# Side-chain changes in a nanobody directed at an Imm74 family immunity protein

A protein surface that mixes strands, loops and helix poses a double chemical problem: a binder must compensate the polar groups it strips of water while fitting closely against the nonpolar ones. The surface considered here belongs to an Imm74 family immunity protein from Gammaproteobacteria, and the binder is a nanobody.

Target sequence: MKITGTNSYIILDDDGRKIKVEGEMVIGGFIADIKSIKNFEPPYKKEELTEETKREYIDKTIKKTVGTYMEIKFE

Starting nanobody: QVQLVESGGGLVQPGGSLRLSCAASGFDLSGMHFNWYRQVPGQGLEWVTSIGDEDSMFYADSVKGRFTVSRDNPKSTVSLQMNSLKPEDTGVYYCMAAKKPDDEDPHWGQGTQVTVSS

In silico complex, binder last:
């Protein structure tokens, strides 16, 4: 999983399938808003983003970033 | 002795481009997070971009799509490609390195001046 973003959102990229998550950058990390997760980003916007897949992206992101300089938490 | 040295600043017209470099010496770069900050006249110190290991890159909303950060660990350098420059991008650009978010001794460079003026 590749993680990029800005001070207002992150992009979670799992093998080219991206979701955008809005939030706020804080000292030591980013606070992501679960309710902001809607669809895959283009070109996969028509592909169904299931709750199972959403959970998988969240879990991978937490596991990858816990204890790092850019720790990502979901609220 | 740990040093960060920025270079590549200068005077450029609006819409122009510059490439800043941050050369690191005196420490192992692995596990380091690098940041670019700028001191904008009248606005204080502003975070611009961050780069960690493995393509973990973050940009201020104001520069996303115009600026590209990169790192070359074998060459001990971090670069900032700045395109479509605006007068609002004028400032002194600083490179900063830290291993952890609570690092009380982050490493700062001396800064390089960027001036965007017609």
């Amino acid at each position: 999983m590749k993680i990029t973003g800005t001070n207002s959102y992150i992009i979670l990229d799992d093998d080219g399938r991206k979701i955008k998550v809005e939030g706020e950058m804080v000292i030591g990390g980013f606070i992501a808003d679960i309710k902001s997760i809607k669809n895959f980003e283009p070109p996969y916007k028509k592909e169904e983003l299931t709750e199972e897949t959403k959970r998988e992206y969240i879990d991978k992101t937490i596991k990858k970033t816990v204890g790092t300089y850019m720790e990502i938490k979901f609220e | 002795q740990v040093q960060l040295v920025e270079s590549g600043g200068g005077l450029v017209q609006p819409g122009g481009s510059l490439r800043l470099s941050c050369a690191a010496s005196g420490f192992d770069l692995s596990g380091m997070h690098f940041n670019w900050y700028r001191q904008v006249p009248g606005q204080g110190l502003e975070w611009v971009t961050s780069i960690g290991d493995e393509d973990s890159m973050f940009y201020a909303d104001s520069v996303k799509g115009r600026f590209t950060v990169s790192r070359d660990n074998p060459k001990s350098t971090v670069s900032l490609q700045m395109n479509s420059l605006k007068p609002e991008d004028t400032g002194v650009y600083y490179c900063m390195a830290a291993k952890k978010p609570d690092d009380e001794d982050p490493h700062w460079g001396q800064g390089t001046q960027v001036t965007v003026s017609s």

All structures and effects are computed rather than measured, with each outcome drawn from a comparison of predicted interfaces. Each variant is built on the incumbent, the best design so far. Numbering is sequential along each chain and follows no antibody scheme; residues belong to the binder unless assigned to the target.

## F58H and Y59L

In CDR2, F58 rests against target T4, G5, I10, M25 and M70, while Y59 forms backbone hydrogen bonds with target G5 and N7. The F58H/Y59L variant's predicted grip is far looser than before, and it has no reliable placement. A smaller, more polar ring probably suits this nonpolar patch poorly, although the changes are not separated.

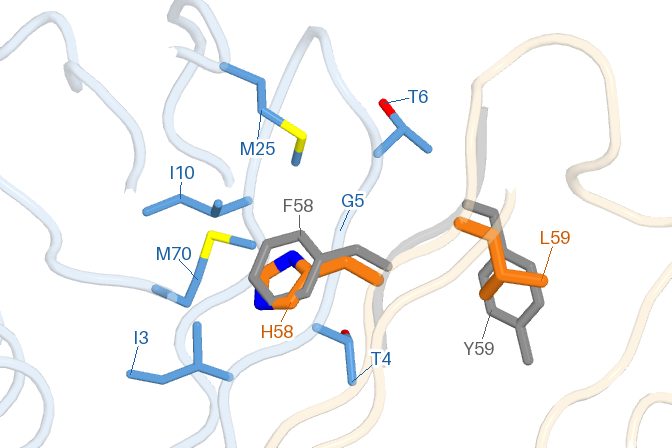
F58H and Y59L near target G5, I10, M25 and M70, with old side chains gray, new ones orange and target residues blue. In every panel, a dashed line is a polar contact in that particular model; the description keeps to bonds found in a majority of the models.

## S50L and M57I

Also in CDR2, S50 has no steady target contact, and M57 touches target T4 while pairing with the target G5 backbone. Carrying S50L and M57I, the binder is expected to attach more firmly, and this variant becomes the incumbent. L50 reaches target Y69, and I57 keeps the backbone bond. Nonpolar contact with the tyrosine may outweigh the loss of both the target T4 contact and the salt bridge from E54 to target K64.

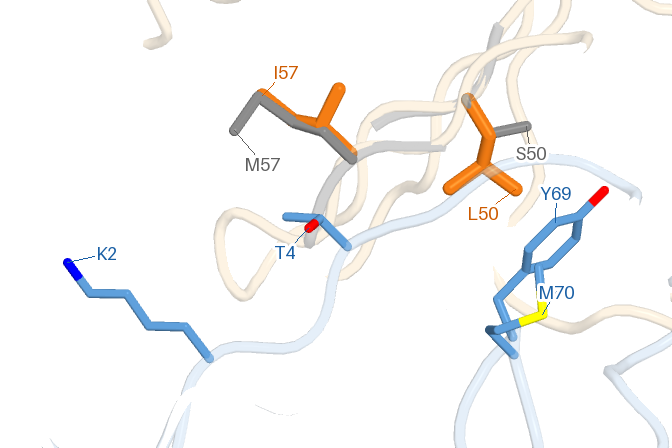
S50L and M57I with target K2, T4, Y69 and M70.

## Y59N and K100R

Y59 bonds to the target G5 backbone, and K100 in CDR3 grazes target Y69. Predicted binding after Y59N and K100R is on par with that of the incumbent, which is retained. N59 keeps the bond, R100 brushes target G67, T68 and Y69, and the E54 salt bridge returns. Position 59 appears to work through its main chain, with little need for a ring.

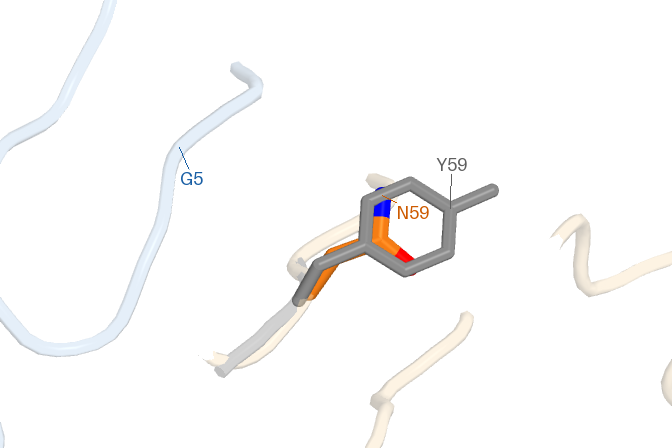
Y59N beside target G5.

## A98V and P101E

A98 and P101 of CDR3 both lie against target Y69. In the modelled complex, the A98V/P101E variant binds about as favorably as the incumbent and is not adopted. V98 keeps that contact, E101 only skims target G67, and K100 gains a backbone bond to target Y69. The new bond may offset the lost proline packing.

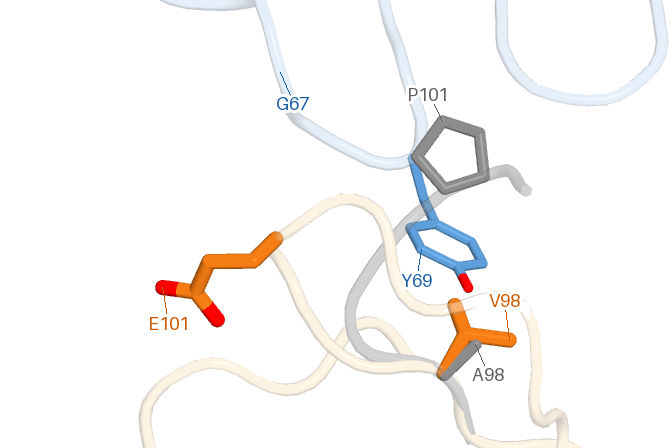
A98V and P101E with target G67 and Y69, the old binder superimposed on the new pose.

## L50K and F58I

L50 contacts target Y69, and F58 covers target I3, T4, G5, I10, M25 and M70. For the L50K/F58I variant, predicted affinity falls sharply relative to the incumbent. No dependable complex emerges. Either a charge in a nonpolar contact or the loss of the broad phenyl ring could be responsible.

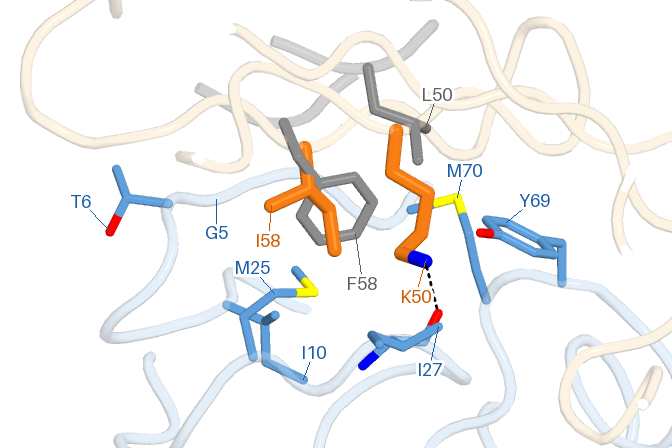
L50K and F58I with target I10, M25, Y69 and M70.

## L50F and M96F

L50 sits against target Y69, which M96 of CDR3 scarcely reaches. The L50F/M96F variant's computed grip is neither appreciably tighter nor looser, so the incumbent stands. Both new rings meet target Y69, F50 also touches target M70, and I57 adds a backbone bond to target I3. Position 50 seems to accept a larger hydrophobe, but the contacts do not explain the lack of gain.

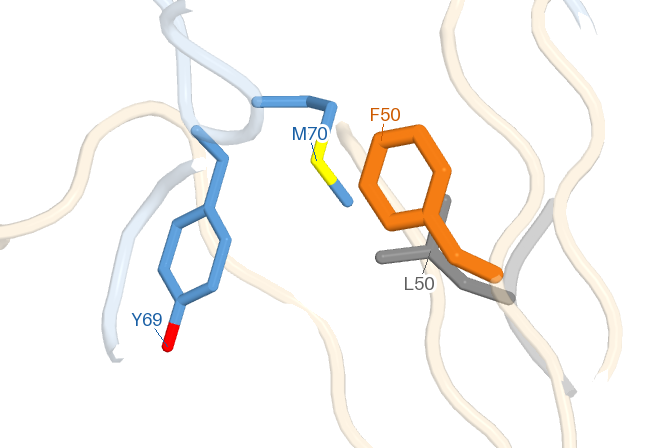
L50F with target Y69 and M70.

## S56W and F58I

S56 in CDR2 grazes target I3, while F58 occupies the patch around target I10, M25 and M70. Carrying S56W and F58I, the binder is predicted to attach less firmly, and neither change is kept. W56 spreads over target I3, T65, T68 and M70, and D55 and I57 gain backbone bonds to target I3. I58, however, touches only target T4, G5 and T6. Withdrawal from the hydrophobic patch probably costs more than the tryptophan supplies.

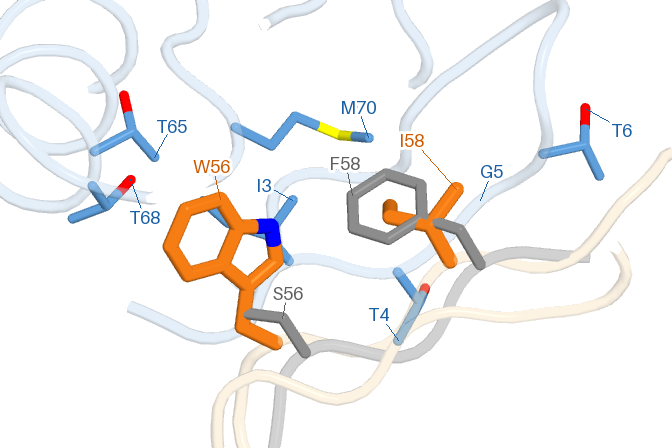
S56W and F58I with target I3, G5, T65, T68 and M70.

## F58I and A98G

F58 fills the hydrophobic patch, and the A98 methyl group meets target Y69. Modelled binding after F58I and A98G is far worse than that of the incumbent, with no trustworthy orientation. Both changes remove nonpolar surface, and glycine may also loosen CDR3.

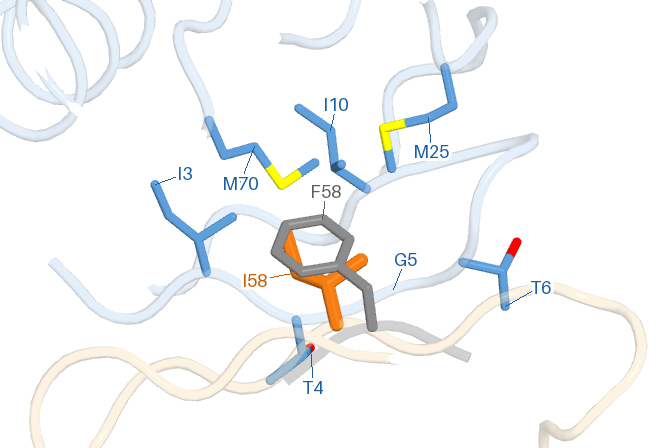
F58I with target G5, I10, M25 and M70.

## F58S and Y59T

F58 reaches target I10, M25 and M70 next to the backbone bond between Y59 and target G5. In the computed complex, the F58S/Y59T variant binds far less favorably than the incumbent. Its position is uncertain, plausibly because a short, polar serine cannot replace the ring's packing.

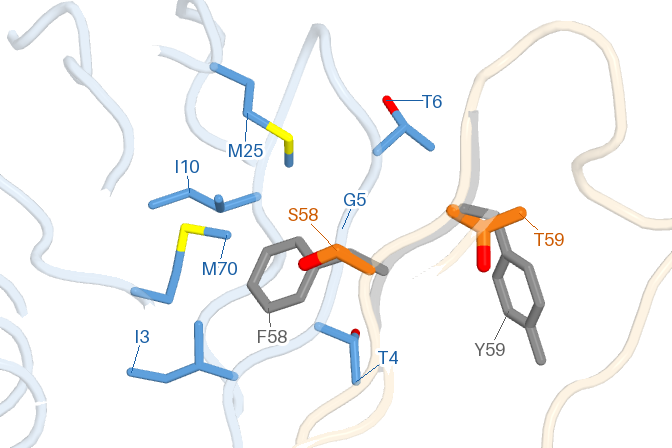
F58S and Y59T with target G5, I10, M25 and M70, the variant superimposed on the earlier design's pose.

## L50Y and F58Q

L50 leans on target Y69, and F58 on the patch that includes target M25 and M70. For the L50Y/F58Q variant, expected affinity falls far below the incumbent's, and contacts cannot be assigned reliably. Burying a glutamine amide among nonpolar groups is a likely penalty; the tyrosine's own effect is unresolved.

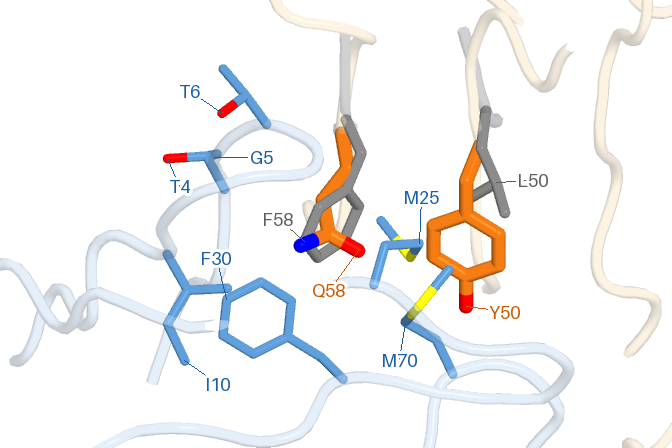
L50Y and F58Q with target I10, M25, F30 and M70.

## S56N and K100L

S56 and K100 make only glancing contact with target I3 and Y69, respectively. The S56N/K100L variant's predicted grip is essentially unchanged, and the incumbent remains. D55 and I57 gain backbone bonds to target I3, but N56 merely brushes target I3 and Y69, and L100 target G67, T68 and Y69. Neither side chain seems to bury enough surface to matter.

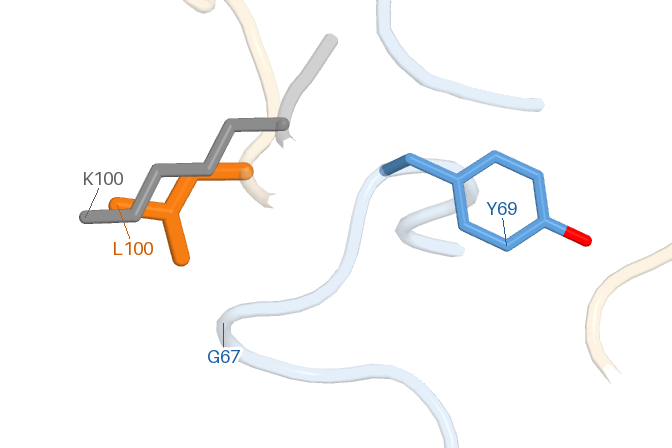
K100L with target G67 and Y69.

## L50R and I57V

L50 touches target Y69, and I57 pairs with the target G5 backbone. Carrying L50R and I57V, the binder is expected to attach far less firmly. It finds no reliable placement even with F58 intact. Because valine resembles isoleucine and can make the same backbone bond, the long, charged arginine is the likelier cause.

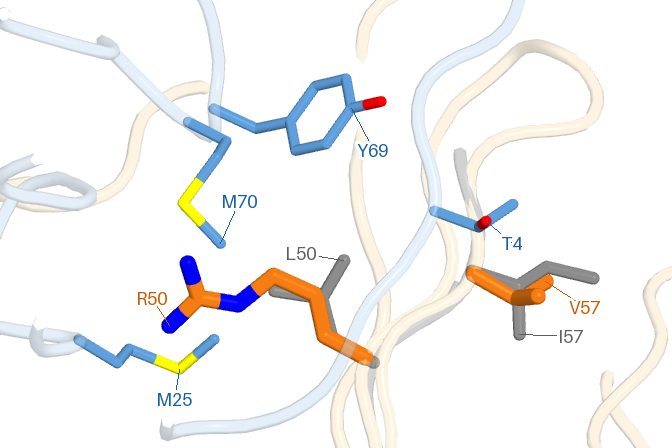
L50R and I57V with target T4, M25, Y69 and M70.

## F58H and Y59W

F58 lies on the hydrophobic patch, with Y59 bonded to target G5 alongside. Predicted binding after F58H and Y59W is far worse than that of the incumbent, and the complex is poorly defined. Histidine fares similarly with leucine or tryptophan as its neighbor, which points to position 58.

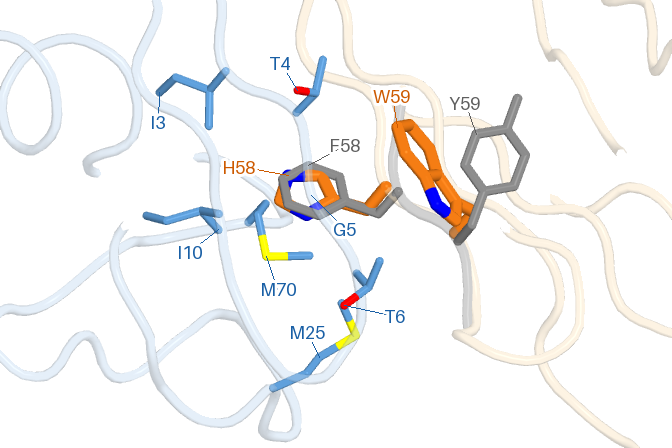
F58H and Y59W with target G5, I10, M25 and M70.

## L50D and F58S

L50 meets target Y69, while the contacts of F58 include target I10, M25 and M70. In the model, the L50D/F58S variant binds much less favorably than the incumbent and has no credible docking geometry. The changes probably strip packing from both areas, and aspartate would be costly to bury.

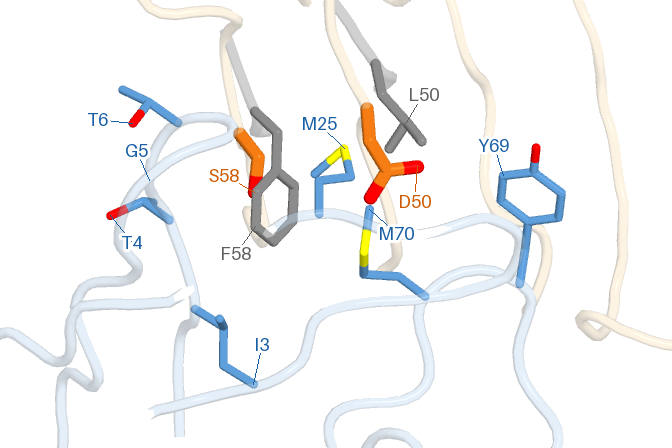
L50D and F58S with target G5, M25, Y69 and M70.

## H33S and S56F

H33 in CDR1 rests on target Y69, and S56 hardly reaches target I3. For the H33S/S56F variant, predicted affinity rises, making it the incumbent. F56 settles against target I3, T65 and M70, and D55 and I57 bond to the target I3 backbone. S33 still contacts target Y69, now joined by N35. The new ring plausibly helps by extending the buried surface while F58 remains on its patch, though H33S may contribute.

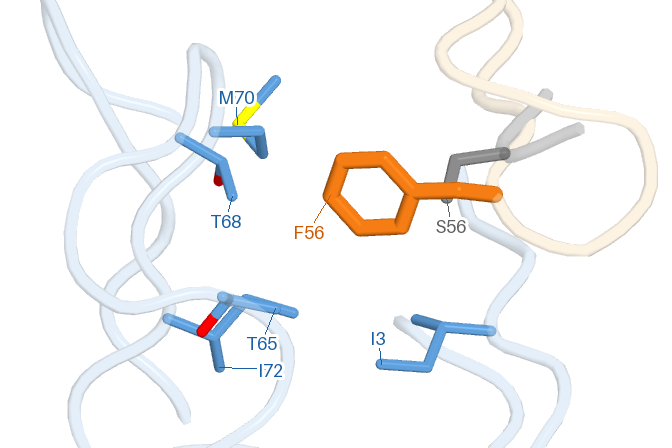
S56F with target I3, T65, T68, M70 and I72.

## N35F and Y59T

N35 in CDR1 touches target Y69, and Y59 holds its backbone bond to target G5. The N35F/Y59T variant's modelled grip is about as tight as before, and it is not carried forward. Both interactions persist, while M96 loses contact with target Y69, perhaps offsetting any benefit of F35. The tolerance of threonine again suggests a main-chain role for position 59.

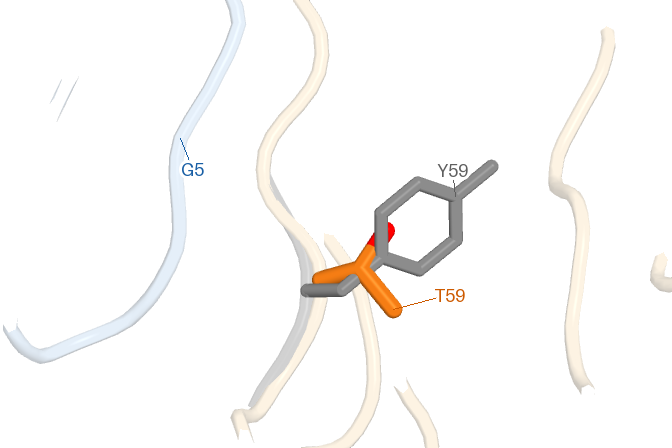
Y59T beside target G5.

## G52V and P101M

G52 in CDR2 has no consistent target contact, and P101 lies against target G28 and Y69. Carrying G52V and P101M, the binder is predicted to attach far more firmly, and both changes are kept. M101 spans target I27, G28, Y69 and M70, whereas V52 only grazes target T68 and Y69. N35 now hydrogen-bonds to target Y69, and F58 exchanges target I3 for target F30. The flexible methionine's wider nonpolar reach is a likely explanation, but neither change is tested alone.

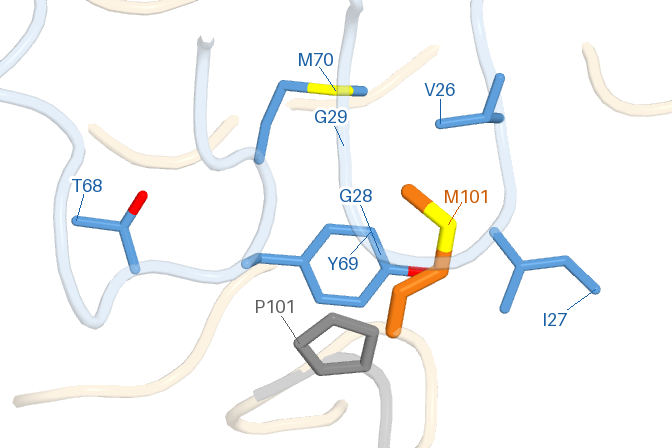
P101M with target I27, G28, Y69 and M70.

## The resulting design

The best design overall carries H33S, S50L, G52V, S56F, M57I and P101M. Its interface is confidently modelled, and its predicted binding is far better than that of the starting nanobody.

Final sequence: QVQLVESGGGLVQPGGSLRLSCAASGFDLSGMSFNWYRQVPGQGLEWVTLIVDEDFIFYADSVKGRFTVSRDNPKSTVSLQMNSLKPEDTGVYYCMAAKKMDDEDPHWGQGTQVTVSS

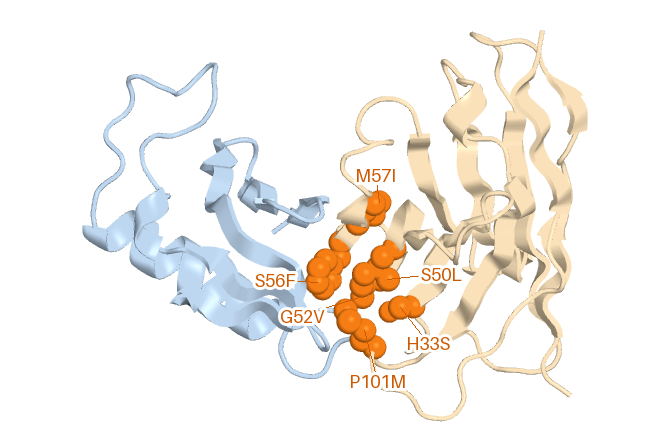
The whole final complex, with the target pale blue, the binder pale orange and side chains that differ from the start as orange spheres.

## What the predictions favor

The predictions favor a CDR2 backbone that pairs with target I3 and G5 through positions 55, 57 and 59, flanked by nonpolar packing. Phenylalanine is preferred at 58, against target I10, M25, F30 and M70, with another aromatic ring at 56 toward target I3 and T65. Around target Y69, the favored arrangement has leucine or phenylalanine at 50 and methionine at 101, accompanied by S33, N35, V52 and A98. Some of these preferences rest on paired changes.

The side chains at 59 and 100 appear more permissive, and the E54 salt bridge dispensable. The changes to avoid are charge at 50 and replacement of F58: every variant containing either is predicted to bind worse, usually by a large margin.